# Designing a minibinder against a Paenibacillus PemK/MazF toxin

The target was a PemK/MazF family toxin from a type II toxin-antitoxin system of an unclassified Paenibacillus, possibly one domain of the full protein.

Target sequence: MSYIPSQGDIIYLDFNPTKGYEQAGHRPAVVVSNNEFHRTGMMMVVPVTNTIQRHPLHIHLNEDNKIKGKIMCEQMKSLDYKARSPYKVDVLPSSILEEVIEIIQSCF

The starting design was a helical minibinder of 78 residues.

Starting sequence: SAEEEARAEFRKALGMFLRGDKNFGKAMLEVLKKHGDKYSEEELKRYKKFMEELPEHMMEHYEEILKLLEELLKKKKQ

Structure prediction before any mutation:
Amino acid sequence: MSYIPSQGDIIYLDFNPTKGYEQAGHRPAVVVSNNEFHRTGMMMVVPVTNTIQRHPLHIHLNEDNKIKGKIMCEQMKSLDYKARSPYKVDVLPSSILEEVIEIIQSCF
Amino acid sequence: SAEEEARAEFRKALGMFLRGDKNFGKAMLEVLKKHGDKYSEEELKRYKKFMEELPEHMMEHYEEILKLLEELLKKKKQ
Repeated sequence: MSYIPSQGDIIYLDFNPTKGYEQAGHRPAVVVSNNEFHRTGMMMVVPVTNTIQRHPLHIHLNEDNKIKGKIMCEQMKSLDYKARSPYKVDVLPSSILEEVIEIIQSCF
Repeated sequence: SAEEEARAEFRKALGMFLRGDKNFGKAMLEVLKKHGDKYSEEELKRYKKFMEELPEHMMEHYEEILKLLEELLKKKKQ
């Protein structure tokens, strides 16, 4: 059974899909699109980075989350998730998800 | 300013979409009809690109919204 995204999921996915998939090549992201959008086979995500440089549009993941890093809210991408082998590792707290959504809005 | 208000209204409609509000299509069309002339060419290009990435089945007025964005962009290039 393949994964179906839910808003707020913290996932790993292959941003550049190839044959010969390996889990070590997957990169973290947060699902920001609503669940109705996911029925189309698409999702919108914001990538997670572990760079330490400060950025006004990046939000730190909560220290209680299983992965560490910063959410790059300015880099929202719309992707076909079926081609990218996504898998869920955690759920973003709803208060942080709301902050992410607000920053995405501010980029527009 | 009028331009800041227009941007705020687009952002509000975008937030409706992200939060799953089924009235997003109607709200977006209303925003563009009311404030369309206040957006810059860069803003309109960004808004059109965002809308083009959405499946048309998710909202009412999808084609109408895209047509209006194209018309607004055409006016900015004159």

The site on the target took in the helix bearing E98, I101, I104, Q105 and S106, the terminal F108, strand and loop residues around M44 and M76, and a patch around F37. The binder faced it with its first and third helices and the loop after the third.

All structures and binding effects here were computed, so however plausible, they remain predictions. Each step tested a substitution on the baseline, the best design up to that point.

## Step 1: Y47D

Y47D, in the binder's third helix, was predicted to be severely damaging. The tyrosine had packed against target F108 and hydrogen-bonded to its backbone, whereas the variant could not be placed confidently on the target. A short, charged aspartate was probably unable to do either job.

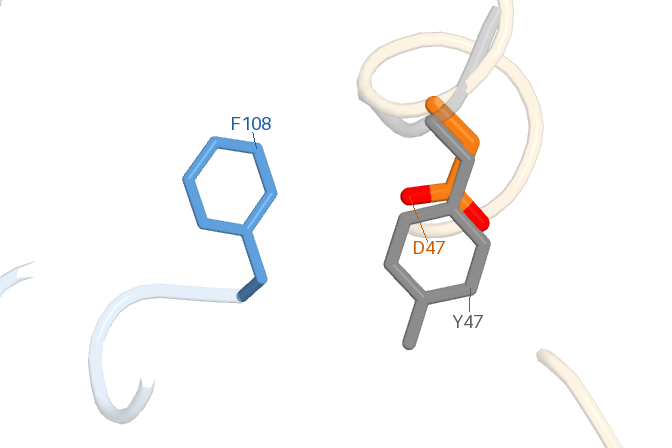
Y47D laid onto the earlier design's pose near target F108, with the old side chain gray, the new one orange and target residues blue. Only one of the repeated predictions is pictured each time, with dashes for its possible hydrogen bonds; the description keeps to bonds found in a majority of the models.

## Step 2: F50V

One helical turn along, F50V was also expected to do heavy damage. The phenylalanine had lain against target M44, M76 and F108, and with valine no reliable binding mode emerged. The smaller side chain presumably left this hydrophobic patch underfilled.

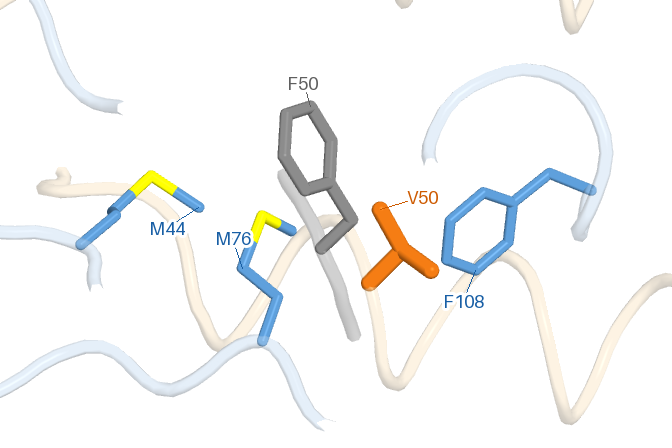
F50V beside target M44, M76 and F108.

## Step 3: R11V

For R11V, in the first helix, the prediction was again severely damaging. The arginine had packed against target Q105, S106 and F108 and hydrogen-bonded to the backbones of the first two. The variant's placement was uncertain, perhaps because valine has neither the reach nor a polar tip.

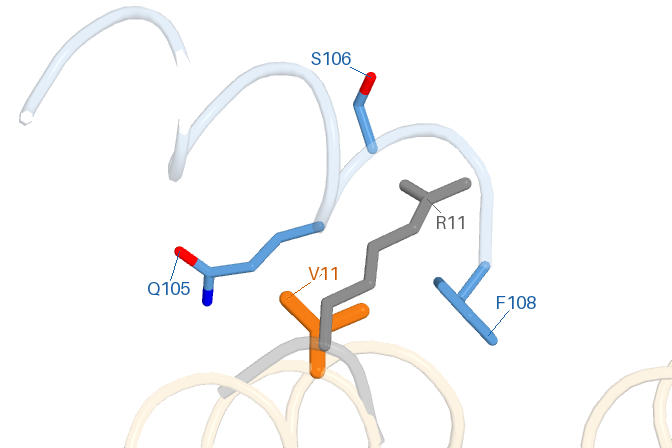
R11V with target Q105, S106 and F108.

## Step 4: E53M

E53M, in the third helix, was predicted to be advantageous and became the baseline. Glutamate had only grazed target S78. Methionine packed against target M44, M76, K77 and S78, and its backbone hydrogen-bonded to S78, while binder L18 gained contact with target I104. A flexible, nonpolar chain apparently suited the two target methionines better than a carboxylate did.

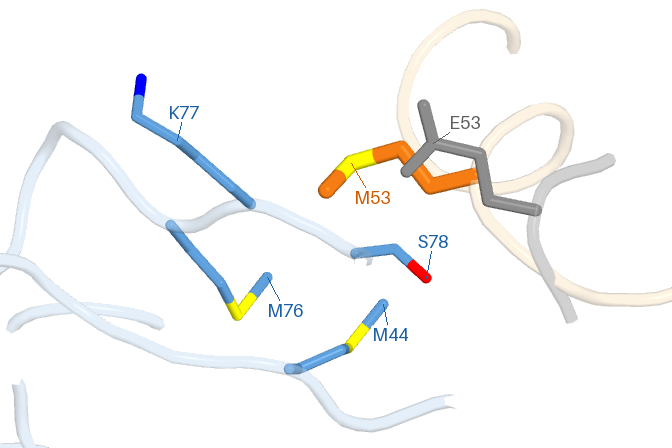
E53M among target M44, M76, K77 and S78.

## Step 5: Y47L

Y47L proved severely damaging in the predictions. Tyrosine's packing and hydrogen bond with target F108 gave way to a complex with no dependable arrangement. Since both leucine and aspartate had fared badly, the position probably needed the ring, the hydroxyl or both.

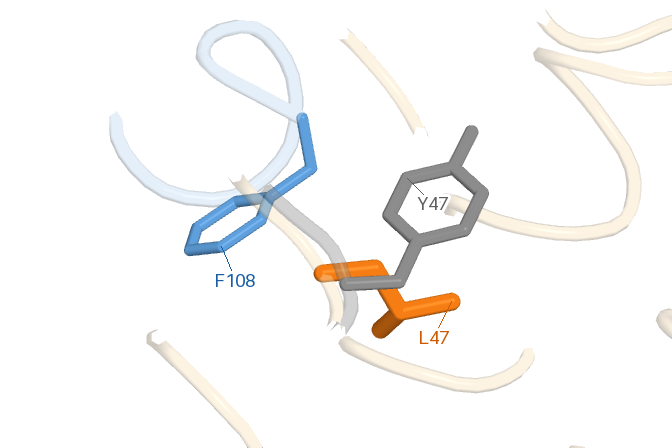
Y47L next to target F108.

## Step 6: L14V

Shortening a first-helix side chain with L14V was predicted to be advantageous, and it joined E53M in the baseline. Leucine had touched target Q105 and F108; valine kept only F108, and binder R11 lost its hydrogen bond to the Q105 backbone. These losses did not explain the gain, though a smaller residue may have seated the helix more comfortably.

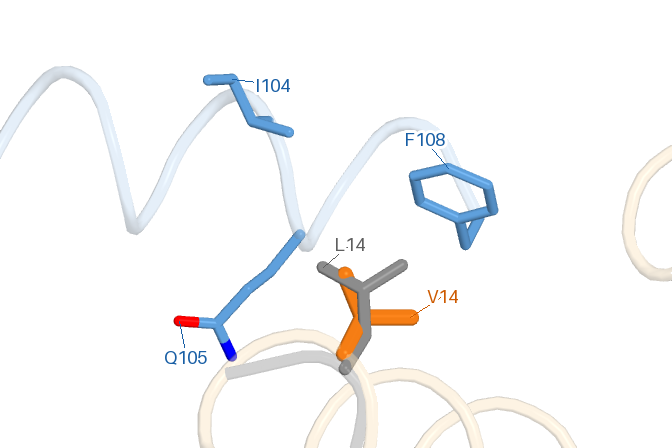
L14V with target I104, Q105 and F108.

## Step 7: R7Q

The binder substitution R7Q was expected to be damaging. This first-helix arginine had merely brushed target F108, and glutamine made no lasting contact. Binder R11 also lost its hydrogen bond to the backbone of target S106, so the arginine may have helped position its neighbor.

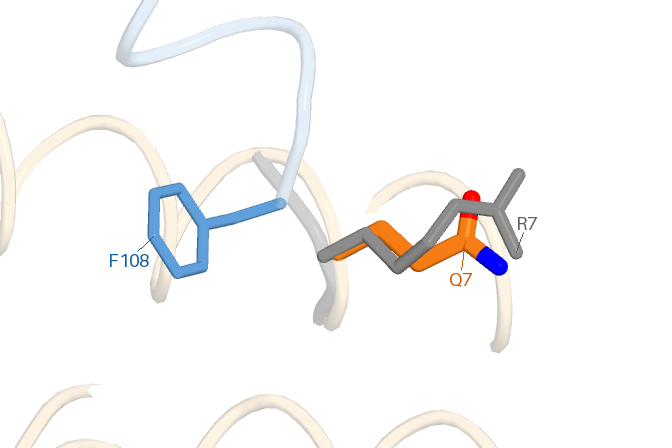
R7Q near target F108.

## Step 8: F10L

F10L, also in the first helix, came out as damaging in the prediction. Phenylalanine had packed against target F108, but leucine held no steady contact. A new hydrogen bond from binder R7 to the F108 backbone apparently could not make up for the lost ring packing.

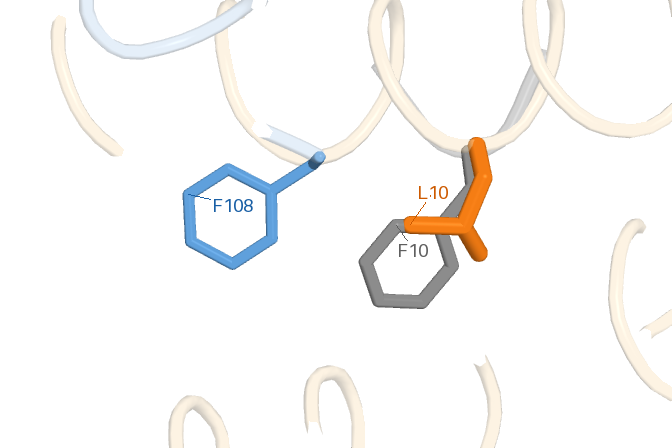
F10L beside target F108.

## Step 9: G15H

Adding a side chain to the first helix with G15H was predicted to be damaging. Glycine had scarcely met target Q105. Histidine packed against it and hydrogen-bonded to target E102, and binder V14 also reached Q105. However, the R11 backbone and R19 of the binder both lost hydrogen bonds to Q105, suggesting that the added bulk displaced better interactions.

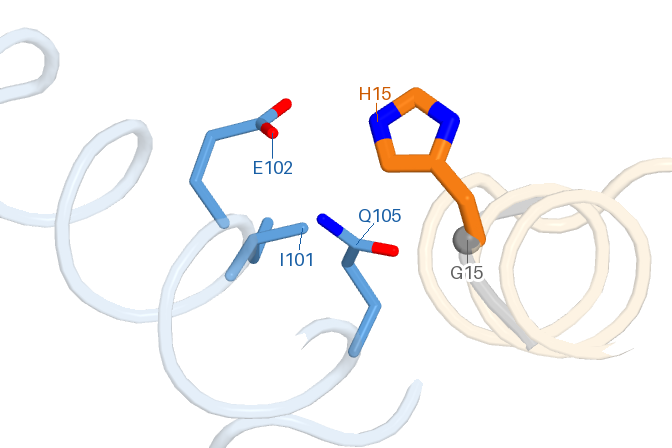
G15H with target I101, E102 and Q105.

## Step 10: M53N

Severe damage was predicted for M53N. Asparagine preserved the backbone hydrogen bond to target S78 but lost all of methionine's packing against M44, M76, K77 and S78. Together with the original glutamate, this pointed to nonpolar packing as the main value of position 53.

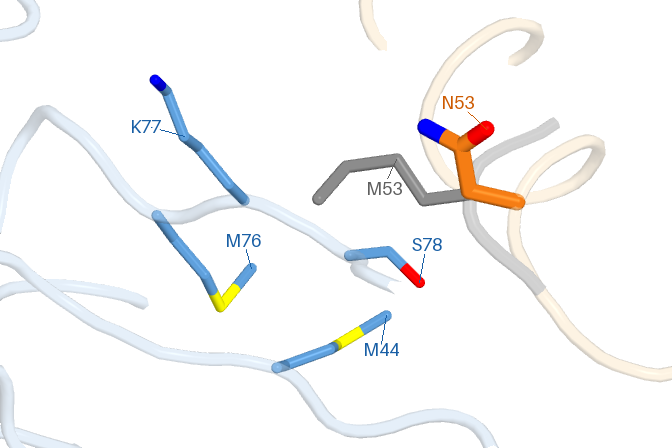
M53N among target M44, M76, K77 and S78.

## Step 11: F50Y

Although it added only a hydroxyl, F50Y was predicted to be highly damaging. Tyrosine packed against target M76 and F108, as phenylalanine did in the baseline. Elsewhere, binder R46 lost its packing on F108, and M58 replaced P55 against target T40. The contacts explained little of so large an effect; burying a polar group may have been costly.

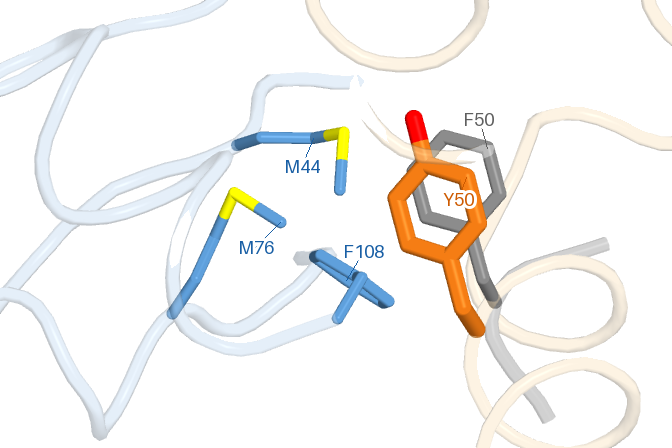
F50Y beside target M44, M76 and F108.

## Step 12: F50I

F50I, too, was expected to be severely damaging. Where phenylalanine had bridged target M76 and F108, isoleucine gave no trustworthy model of the complex. The results for valine, tyrosine and isoleucine together suggested a pocket suited to a flat, wholly nonpolar ring.

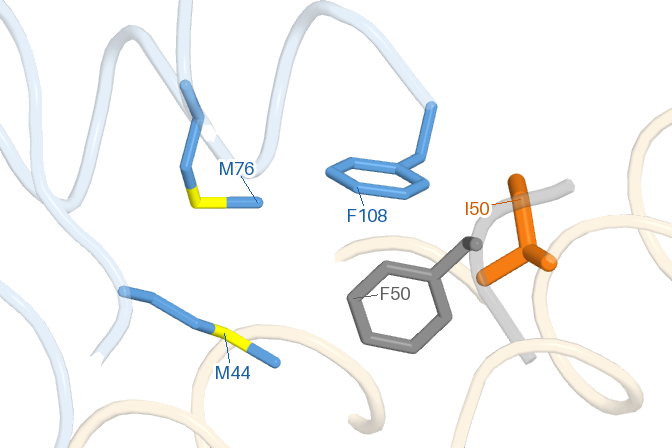
F50I beside target M44, M76 and F108.

## Step 13: F17I

F17I, in the first helix, was predicted to be tolerated, with essentially no change, and was not carried forward. Isoleucine kept the backbone hydrogen bond to target N34 and the packing on F37, losing only M44. An aliphatic side chain seemed sufficient here.

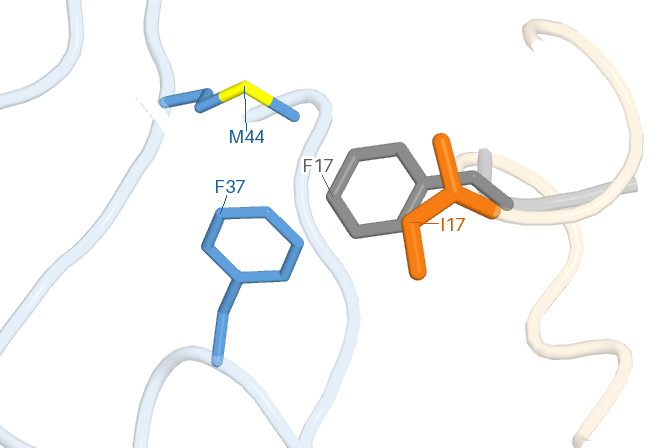
F17I with target F37 and M44.

## Step 14: L18V

At the adjacent position, the prediction for L18V was severely damaging. Valine retained leucine's backbone hydrogen bond to target Q7 and its contact with I101, but no longer reached I104. Binder R46 also lost its hydrogen bond to the backbone of target F108. Leucine's extra length probably helped seat the wider interface.

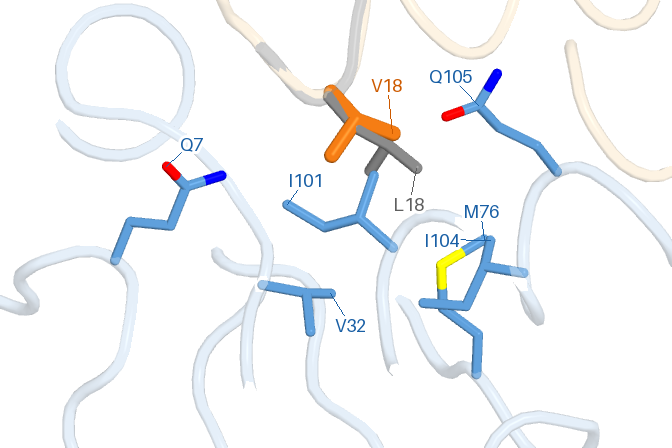
L18V amid target Q7, V32, M76, I101, I104 and Q105.

## Step 15: G20P

G20P, in the loop after the first helix, was predicted to be very damaging. Glycine had made only glancing contact with target N34, yet the proline variant found no convincing placement. The likelier cause was conformational, since proline cannot adopt many backbone angles open to glycine.

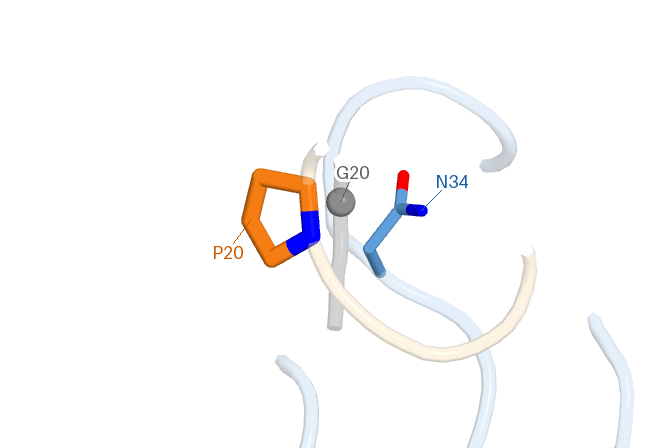
G20P near target N34.

## Step 16: R11Q

R11Q was predicted to be advantageous and entered the baseline. Glutamine kept arginine's packing on target Q105, S106 and F108 and its hydrogen bond to the S106 backbone, though the binder's backbone bond to Q105 went. Binder R7 gained a hydrogen bond to the S106 backbone, and V14 packed against Q105. Unlike valine, glutamine could still donate a hydrogen bond, and being smaller than arginine it may have let its neighbors approach.

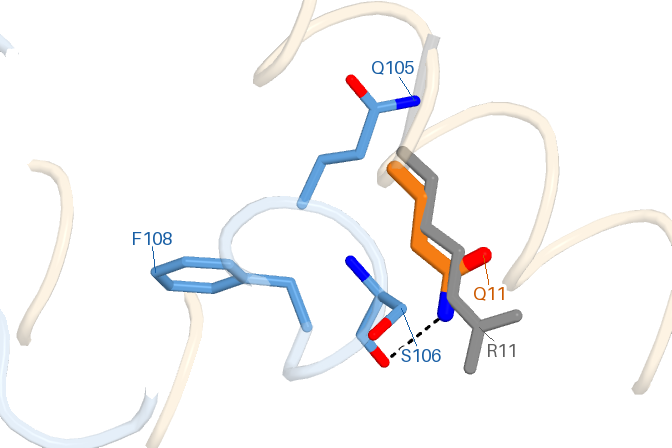
R11Q with target Q105, S106 and F108.

## Step 17: M58S

In the loop after the third helix, M58S was expected to be tolerated, with little net effect, and was not kept. Methionine had packed against target E36 and F37, while serine made no persistent contact. Binder L54 reached target M44 and the Q11 backbone hydrogen-bonded to target Q105, which V14 no longer touched. These shifts may have offset the loss.

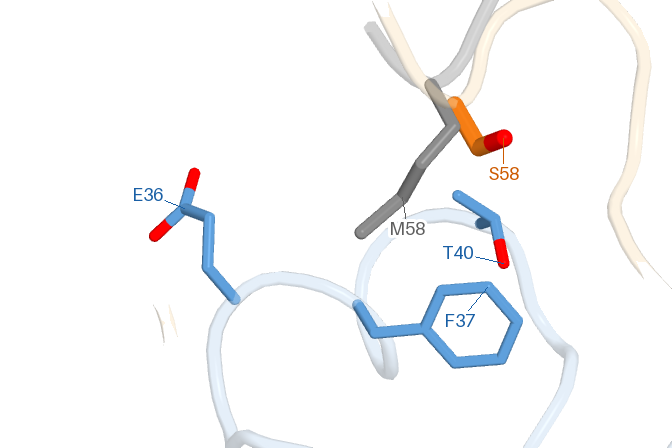
M58S with target E36, F37 and T40.

## The final design

The best design combined E53M, L14V and R11Q. It had a confidently modelled interface and was predicted to bind far better than the starting design.

Final sequence: SAEEEARAEFQKAVGMFLRGDKNFGKAMLEVLKKHGDKYSEEELKRYKKFMEMLPEHMMEHYEEILKLLEELLKKKKQ

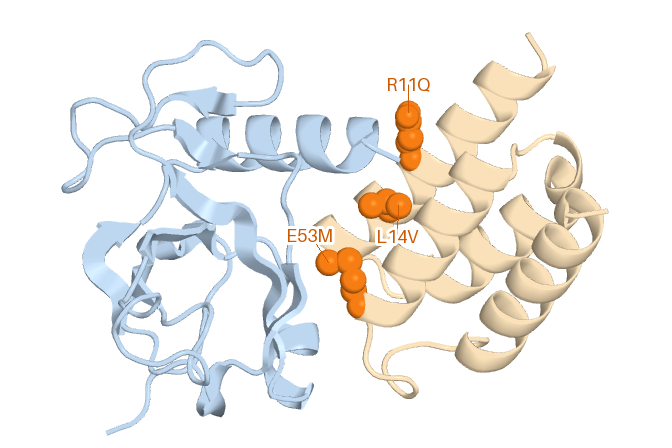
The final complex, with the target pale blue, the binder pale orange and the side chains that differ from the start as orange spheres.

## What this target wants from a binder

The predictions favored enclosing target F108 with aromatic side chains: phenylalanine at binder positions 10 and 50 and tyrosine at 47. They also favored methionine at 53 against target M44 and M76, and leucine at 18 to reach target I101 and I104. Compact residues did better in between, with valine at 14 and glycine at 15.

Hydrogen bonds to the backbone at the target's end came from binder R7, Q11, R46 and Y47, with glutamine preferred at 11. Binder R19 and K22 formed salt bridges with target E98 and E36, although neither they nor R46 were varied. Positions 17 and 58, near target F37, each tolerated the one replacement tried.

The predictions argued against removing the rings around target F108, adding a hydroxyl at binder position 50, or placing a polar residue at 53. They likewise disfavored glutamine at 7, valine at 11 or 18, bulk at 15 and proline at 20.